# Substitutions in a minibinder against a BD-FAE-like domain-containing protein

The target is a BD-FAE-like domain-containing protein.

Target sequence: METQMIGRRPLLAAAGAALVAPAALAGTTPERIPLWPGTPPGGGGPQGPERVNTKGSVRDIPAPYLTLYRPQSPNGAAVLVAGGGGYRHIEMGTEADPAALWLNARGITAFTLAYRMPGEGWAAGAQAPFQDAQRAIRLIRARAKNDGLDAQRLGVLGFSAGGHLMGLAADWSDFRSYAPVDGADFLSARPDNAALAYPIITLEAPYQHTSTAKILVGQDADTQARAEWSVQTHLRPGAPPFFLVQAKDDPISNPANTIIMAQACRRAGVQVDFHQLPSGGHGFAMGRPGTPTMDWPGWYENWLRAQGMLVS

Starting minibinder sequence: MSRFDSDEDRERRERRMRQLARIFARAFAEVAEEMAEVPGDPAERRELEEEYEEMVAEYREHLQDLLRER

A model of the two together, with the target as the first chain:
Amino acid sequence: METQMIGRRPLLAAAGAALVAPAALAGTTPERIPLWPGTPPGGGGPQGPERVNTKGSVRDIPAPYLTLYRPQSPNGAAVLVAGGGGYRHIEMGTEADPAALWLNARGITAFTLAYRMPGEGWAAGAQAPFQDAQRAIRLIRARAKNDGLDAQRLGVLGFSAGGHLMGLAADWSDFRSYAPVDGADFLSARPDNAALAYPIITLEAPYQHTSTAKILVGQDADTQARAEWSVQTHLRPGAPPFFLVQAKDDPISNPANTIIMAQACRRAGVQVDFHQLPSGGHGFAMGRPGTPTMDWPGWYENWLRAQGMLVS
Amino acid sequence: MSRFDSDEDRERRERRMRQLARIFARAFAEVAEEMAEVPGDPAERRELEEEYEEMVAEYREHLQDLLRER
């Protein structure tokens, strides 16, 4: 198995400064879209500029944003993509951008999310990234006509901690995390479907030993706080369908996370397509050559088709 | 309360331990390579040193979690 571990590959160190490299293969330059018309709710945060390391991990984001990746042959469906990074940074280069390009190859318009990090001085704290996720979904819908999109075919895809964020965006979508700042905020924040790859789901014991749990609720959080910021606890009838994938040997997110989520979906009558890889660890993004993780994008593609996200 | 540590449970734990070691060994090697290539800008070197220290702490935490999964 000749694969690079969850190394921080710097595909885009220069592109982090210039915002151009991944979309050059798609024939258009990615468009950066600010999430908020002014200061994000609550204010605070880093003053900038954002920092991008040699592997394309992003932190110190002073103003959250989307990056729009347009496919050459758009089919009208859209997916919001959130990379992981434990709520300490965002794996744009290794997770979000490759996923956006994979989606583009299938005619799906992709938006990658640069969300706020709770530990970077935002007054909204743990709510900051969740506010950004809800705003992102609403903003994509507000732009749908101008971007040639069907506002009712908007999915989410999240990796690791980004899976936690996209999971909450999907099943806690009726929570009002911020007061409306413009007309987009009167549109639905509920995505039409959700795919979570090696996600963090629960912050509850015994699975509380994660960067996600530490940053969102703290080392000494009580059971109520841990349940509130867990994903599975918000599942109710009417949540969108879920796709879940995780490796049985994941050392970062205990494999129980997706089992717990799948069980919660079934108890709530929510559709779930649940896949366990026999191996692959964590951070395999859209599949790592020479490993079983290469199988999961095909499962995701089949599920996207079942959700009406693909032509034919 | 007493539960046998089955051969399958032991093997699963060992596979997770190996994956953890692989992930962090590659990450440490990549930071070391970057430090060797940086000509001496003290700010850049300090940032890489902080990244390395964070990785050590993260590795220790996950290792402790795995050792307690019995």

All structures and effects on binding described here are computed, and none has been tested by experiment.

## Trial 1: Q19E

Q19, on the binder's first helix, hydrogen-bonds to target D249 and rests against D249, P251 and G281. With Q19E, predicted affinity falls, and the starting sequence remains the working design.

The glutamate still touches P251 and G281, but trades the hydrogen bond for a negative charge beside D249. Repulsion is the likely cause, although the binder also shifts, bringing its R26 near the similarly charged target K55.

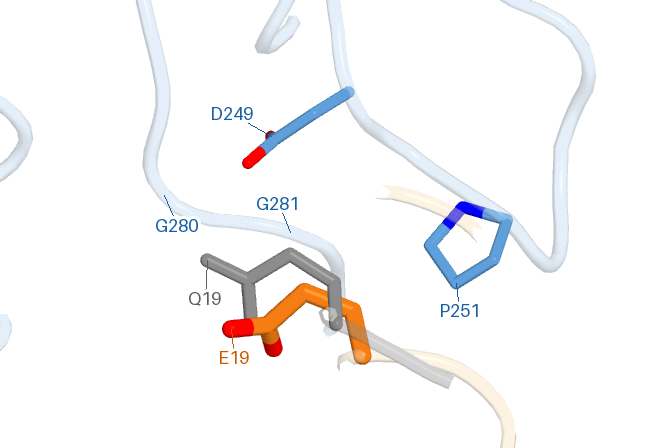
Q19E beside target D249, P251, G280 and G281, with the old side chain in gray, the new one in orange and target residues in blue. The close-ups each come from a single predicted structure, whose polar contacts are dashed; the text counts only contacts that most of the models share.

## Trial 2: E30N

Consider E30N, which replaces a first-helix glutamate that forms a salt bridge with target K55. Relative to the working design, predicted affinity is essentially unchanged, and the substitution is not kept.

The binder moves, and N30 lies against K55 without pairing charges. This particular salt bridge appears dispensable.

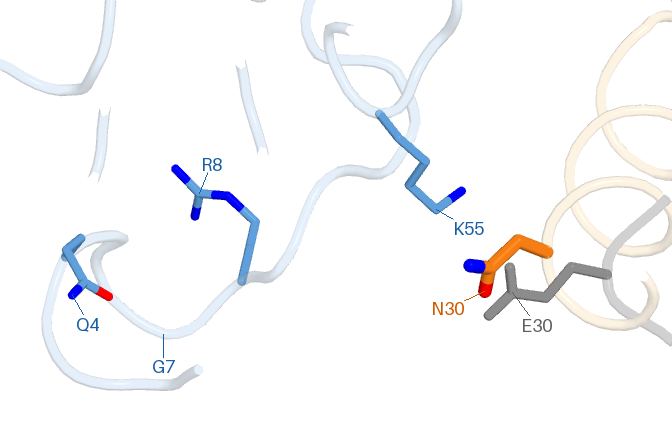
E30N with target Q4, G7, R8 and K55.

## Trial 3: E51K

E51, on the binder's second helix, only grazes target N53. The E51K variant is predicted to bind less well and is set aside.

The lysine likewise grazes N53, while the binder shifts and its R68 gains a hydrogen bond to target H209. These contacts do not explain the loss, though a positive charge may be unwelcome near target R51, K55 and R59.

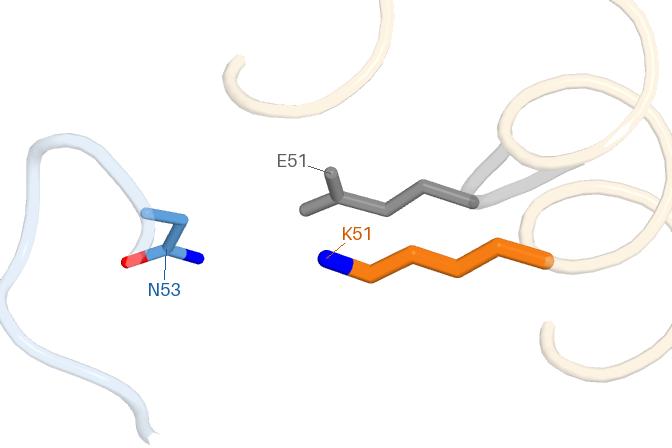
E51K with target N53.

## Trial 4: L20Y

L20Y alters a first-helix leucine that sits against target P251. Predicted affinity drops sharply, so L20 stays.

The variant has no reliable bound position, leaving its contacts unknown. A larger, rigid ring with a polar hydroxyl may fit poorly where leucine meets the proline.

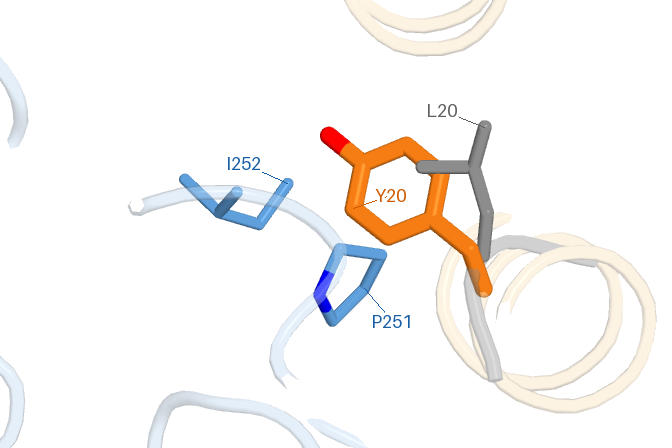
L20Y, overlaid on the earlier design's pose, with target P251 and I252.

## Trial 5: L20M, E47Q and H62V

Consider L20M, E47Q and H62V together. Binder L20 touches target P251; on the second helix, E47 has no lasting contact and H62 lies against target I252. Predicted affinity is greatly lowered, and all three are discarded.

No dependable complex emerges. Disturbing the contacts with two adjacent target residues at once may be costly, but no single substitution can be blamed.

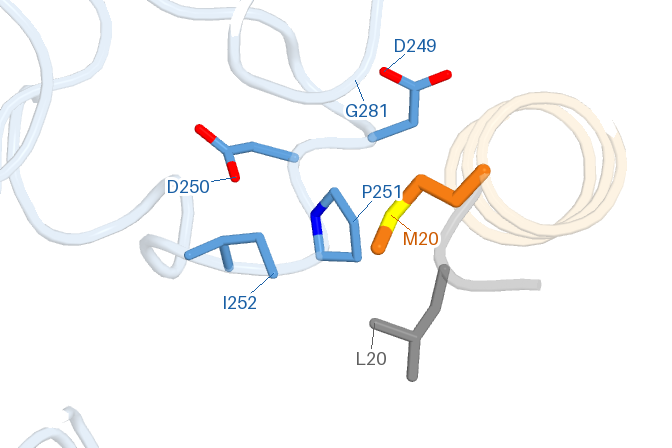
L20M, overlaid on the earlier design's pose, with target D249, D250, P251, I252 and G281.

## Trial 6: Q19M

Q19M replaces the binder glutamine that hydrogen-bonds to target D249 and touches P251 and G281. This variant is predicted to bind better and becomes the working design.

Methionine contacts the same three residues without the hydrogen bond. As the binder shifts, its L20 reaches target I252 and its E50 pairs with target R51. Taken with Q19E, this suggests that the site rewards uncharged, nonpolar packing more than hydrogen bonding.

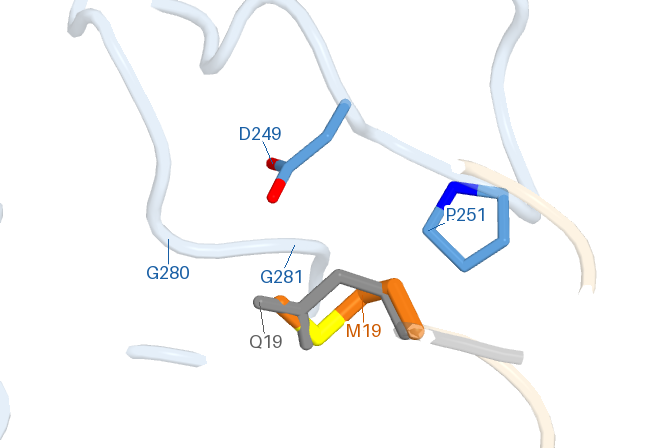
Q19M with target D249, P251, G280 and G281.

## Trial 7: L48H

In the working design, second-helix L48 leans on target T54. When L48H is introduced, predicted affinity falls steeply, and the leucine is retained.

The variant cannot be placed on the target with confidence. A polar ring may substitute poorly for leucine, either against the threonine's methyl group or within the binder itself.

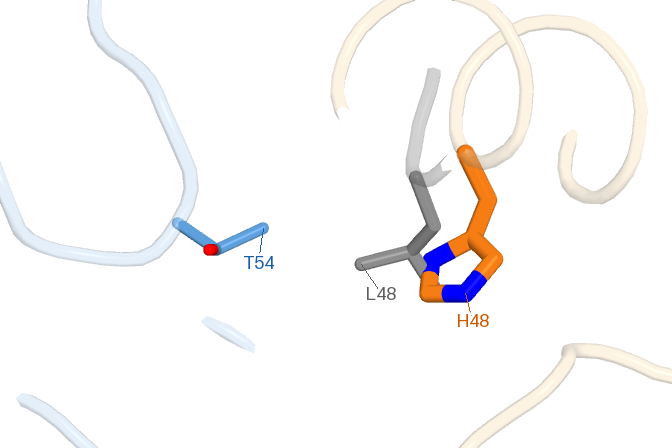
L48H, overlaid on the earlier design's pose, with target T54.

## Trial 8: R16H

Consider R16H. Binder R16, on the first helix, lies along target D249, D250, P251, N254 and P255 and hydrogen-bonds to the backbone of D250. Predicted affinity is much reduced, and the substitution is rejected.

The bound position becomes uncertain. Histidine is shorter and mostly neutral, so it probably cannot match arginine's reach or its attraction to this acidic loop.

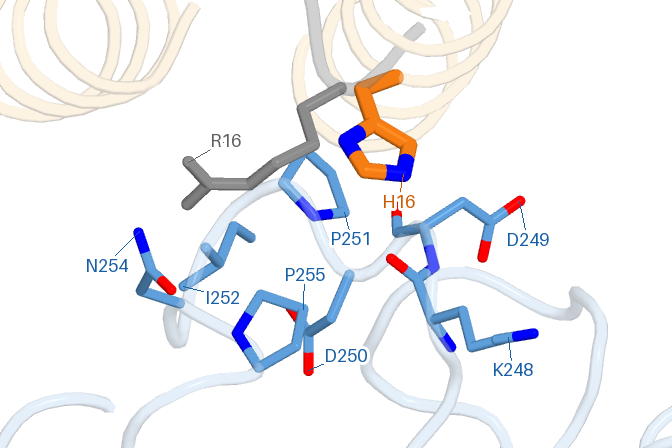
R16H with target K248, D249, D250, P251, I252, N254 and P255.

## Trial 9: R16V

R16V puts a small, branched side chain in place of the same binder arginine, which spans the loop around target D250. The variant is predicted to bind far less well, and R16 stays.

Again no convincing complex forms. Valine has no side-chain hydrogen-bond donor, and both replacements suggest a need for arginine's length and charged tip.

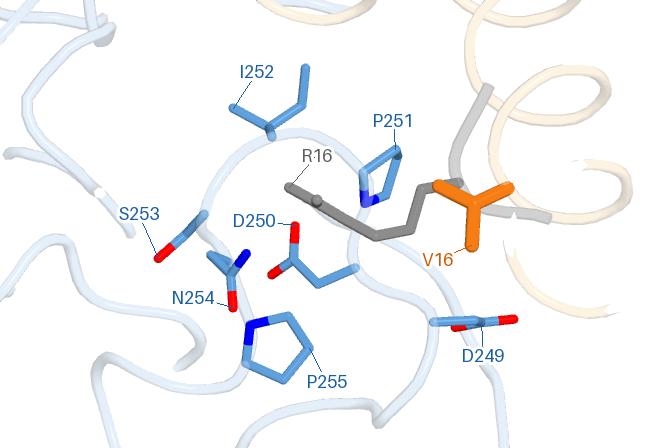
R16V with target D249, D250, P251, I252, S253, N254 and P255.

## Trial 10: L48M, E54K and R68M

L48M, E54K and R68M all modify the second helix. Binder L48 touches target T54, binder E54 pairs with target R59, and binder R68 rests on target H209 near the positive K214. Predicted affinity falls heavily, and the working design is unchanged.

No reliable placement is found. Reversing the charge opposite R59 is a plausible cause, but its effect cannot be separated from those of the two methionines.

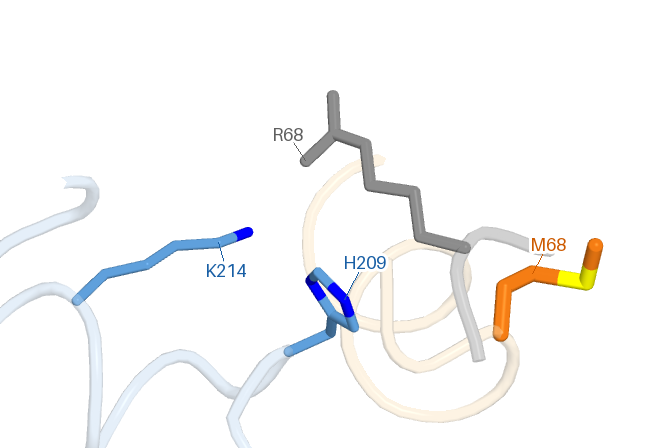
R68M, overlaid on the earlier design's pose, with target H209 and K214.

## Trial 11: E58L

Consider E58L, at a second-helix position that only brushes target H89. Predicted affinity is markedly lowered, and the glutamate is kept.

The leucine finds no lasting partner, the binder shifts, and its L20 loses contact with target I252. That displacement may contribute, but the local contacts hardly explain so large a loss.

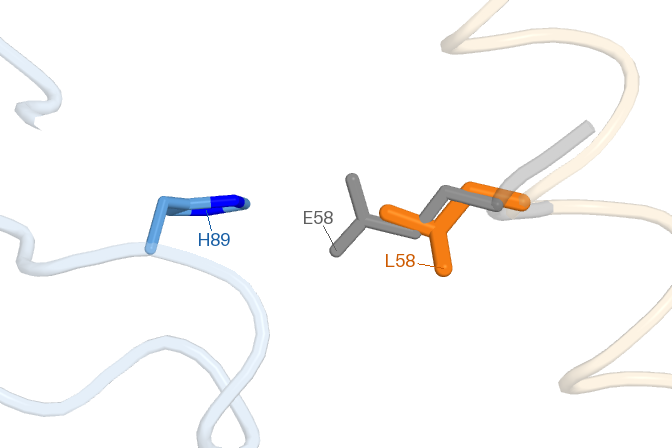
E58L with target H89.

## Trial 12: E34L, E58Y and H62N

Binder E34, on the first helix, hydrogen-bonds to target T54, while E58 brushes target H89 and H62 touches target I252. The variant combining E34L, E58Y and H62N is predicted to bind much more weakly and is dropped.

Its position on the target is unresolved. Positions 58 and 62 both figure in earlier losses, but the lost hydrogen bond at 34 could matter as well.

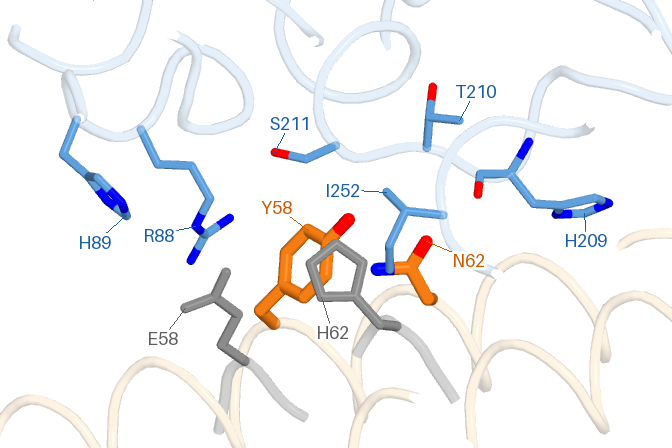
E58Y and H62N with target R88, H89, H209, T210, S211 and I252.

## Trial 13: E50Q

E50Q neutralizes a second-helix glutamate that forms salt bridges with target R51 and R59. Predicted affinity declines sharply, and E50 remains.

The variant has no well-defined bound position. Because glutamine nearly preserves the shape, the negative charge is probably what matters here.

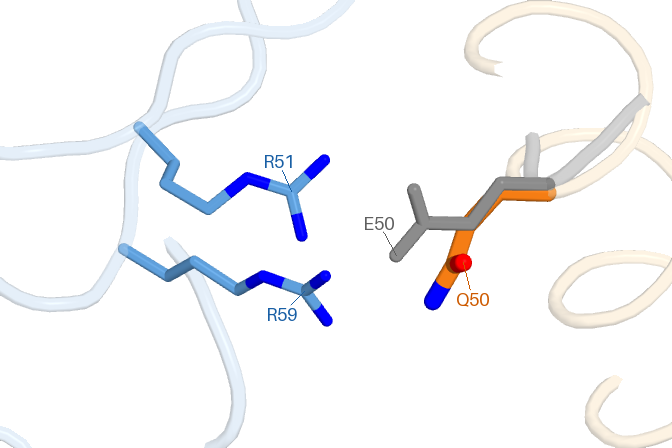
E50Q, overlaid on the earlier design's pose, with target R51 and R59.

## Trial 14: D65N

Consider D65N. Binder D65, on the second helix, touches target H209 and forms a salt bridge with K214. Predicted affinity is raised, and this variant becomes the working design.

Asparagine keeps the H209 contact but gives up the salt bridge. Binder L66 leaves target P251, and binder R68 no longer sits near target K214. Relief of that repulsion may help, as may the lower cost of shielding a neutral amide from water.

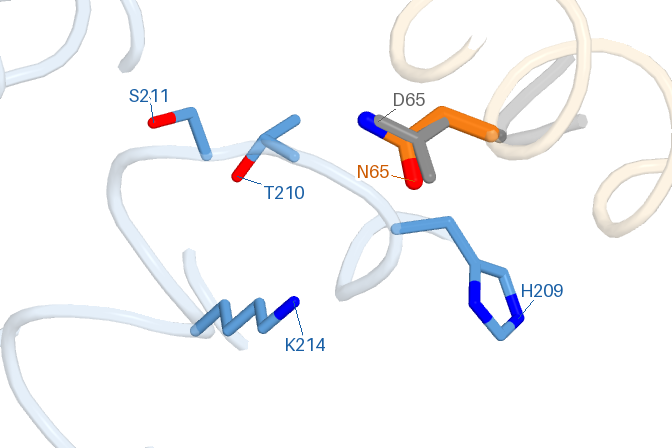
D65N with target H209, T210, S211 and K214.

## Trial 15: V38A, E54D and R68A

Binder V38 lies in a loop with no steady target contact, binder E54 pairs with target R59, and binder R68 touches target H209. With V38A, E54D and R68A, the variant is predicted to bind better, and all three are carried forward.

A38 still makes no lasting contact, and D54 preserves the salt bridge. A68 rests on H209 and adds a backbone hydrogen bond to it. The smaller side chain may allow a closer approach, although the gain belongs to the set as a whole.

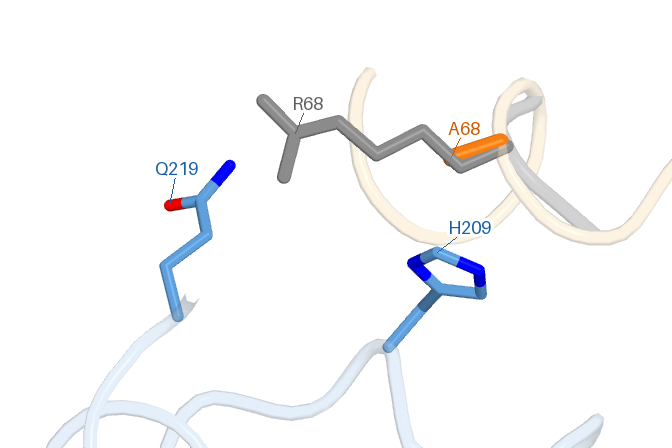
R68A with target H209 and Q219.

## Trial 16: I23M

I23M changes a first-helix isoleucine whose only partner is target P251. Predicted affinity rises, and the substitution is adopted.

Methionine keeps P251 and also reaches target I252 and H282. Its longer, flexible side chain probably covers surface that branched isoleucine cannot.

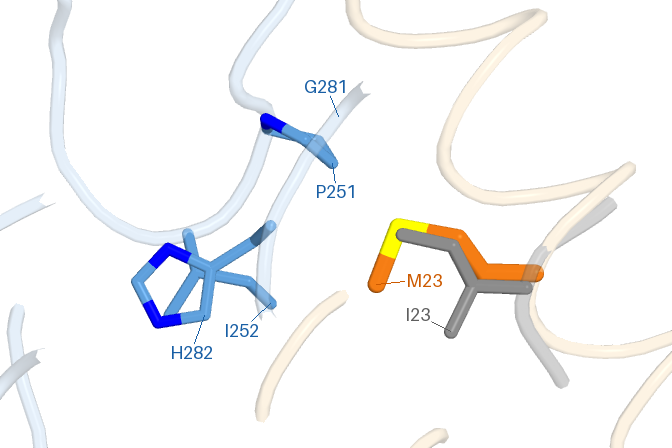
I23M with target P251, I252, G281 and H282.

## The resulting design

The best design carries Q19M, I23M, V38A, E54D, D65N and R68A. It is predicted to bind far better than the starting sequence, with a confidently modeled interface.

Final sequence: MSRFDSDEDRERRERRMRMLARMFARAFAEVAEEMAEAPGDPAERRELEEEYEDMVAEYREHLQNLLAER

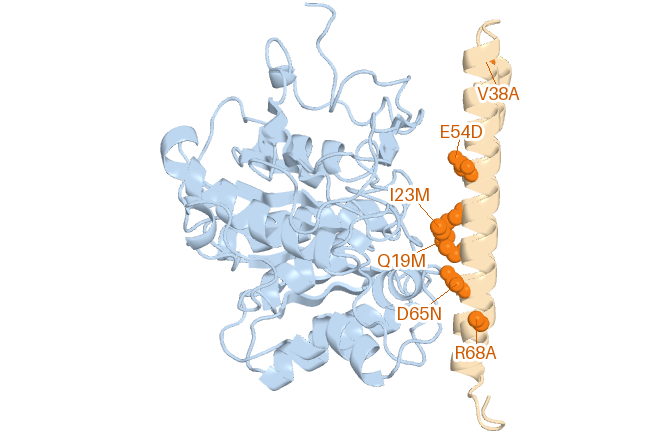
The final complex, with the target in pale blue, the binder in pale orange and side chains that differ from the start as orange spheres.

## What this target wants from a binder

The predictions favor an interface centered on the target loop from D249 to I252. Binder R16 supplies a long, positive side chain that bonds to the D250 backbone. M19, L20 and M23 surround target P251 with nonpolar groups, the methionines extending to G280, G281 and H282. H62 covers target I252, though it is never varied alone.

Toward the target's R51–R59 stretch, the predictions favor acidic side chains. In the final model, binder D54 pairs with target R59, and binder E34 and E51 pair with target K55. E50 and L48 also appear worth preserving, although neither is among the final contacts. Near target H209, compact neutral residues are accommodated: N65 touches the histidine and hydrogen-bonds to K214, while A68 bonds through the backbone. Binder E61 pairs with target R88 and K214, and E69 hydrogen-bonds to target N254.

The predictions disfavor shorter side chains at binder position 16, an acid at 19, tyrosine at 20, histidine at 48, loss of charge at 50, lysine at 51 and leucine at 58. Salt bridges are best judged individually, since removing the charge at 50 is costly in the models, whereas removing it at 30 is tolerated and at 65 is favorable.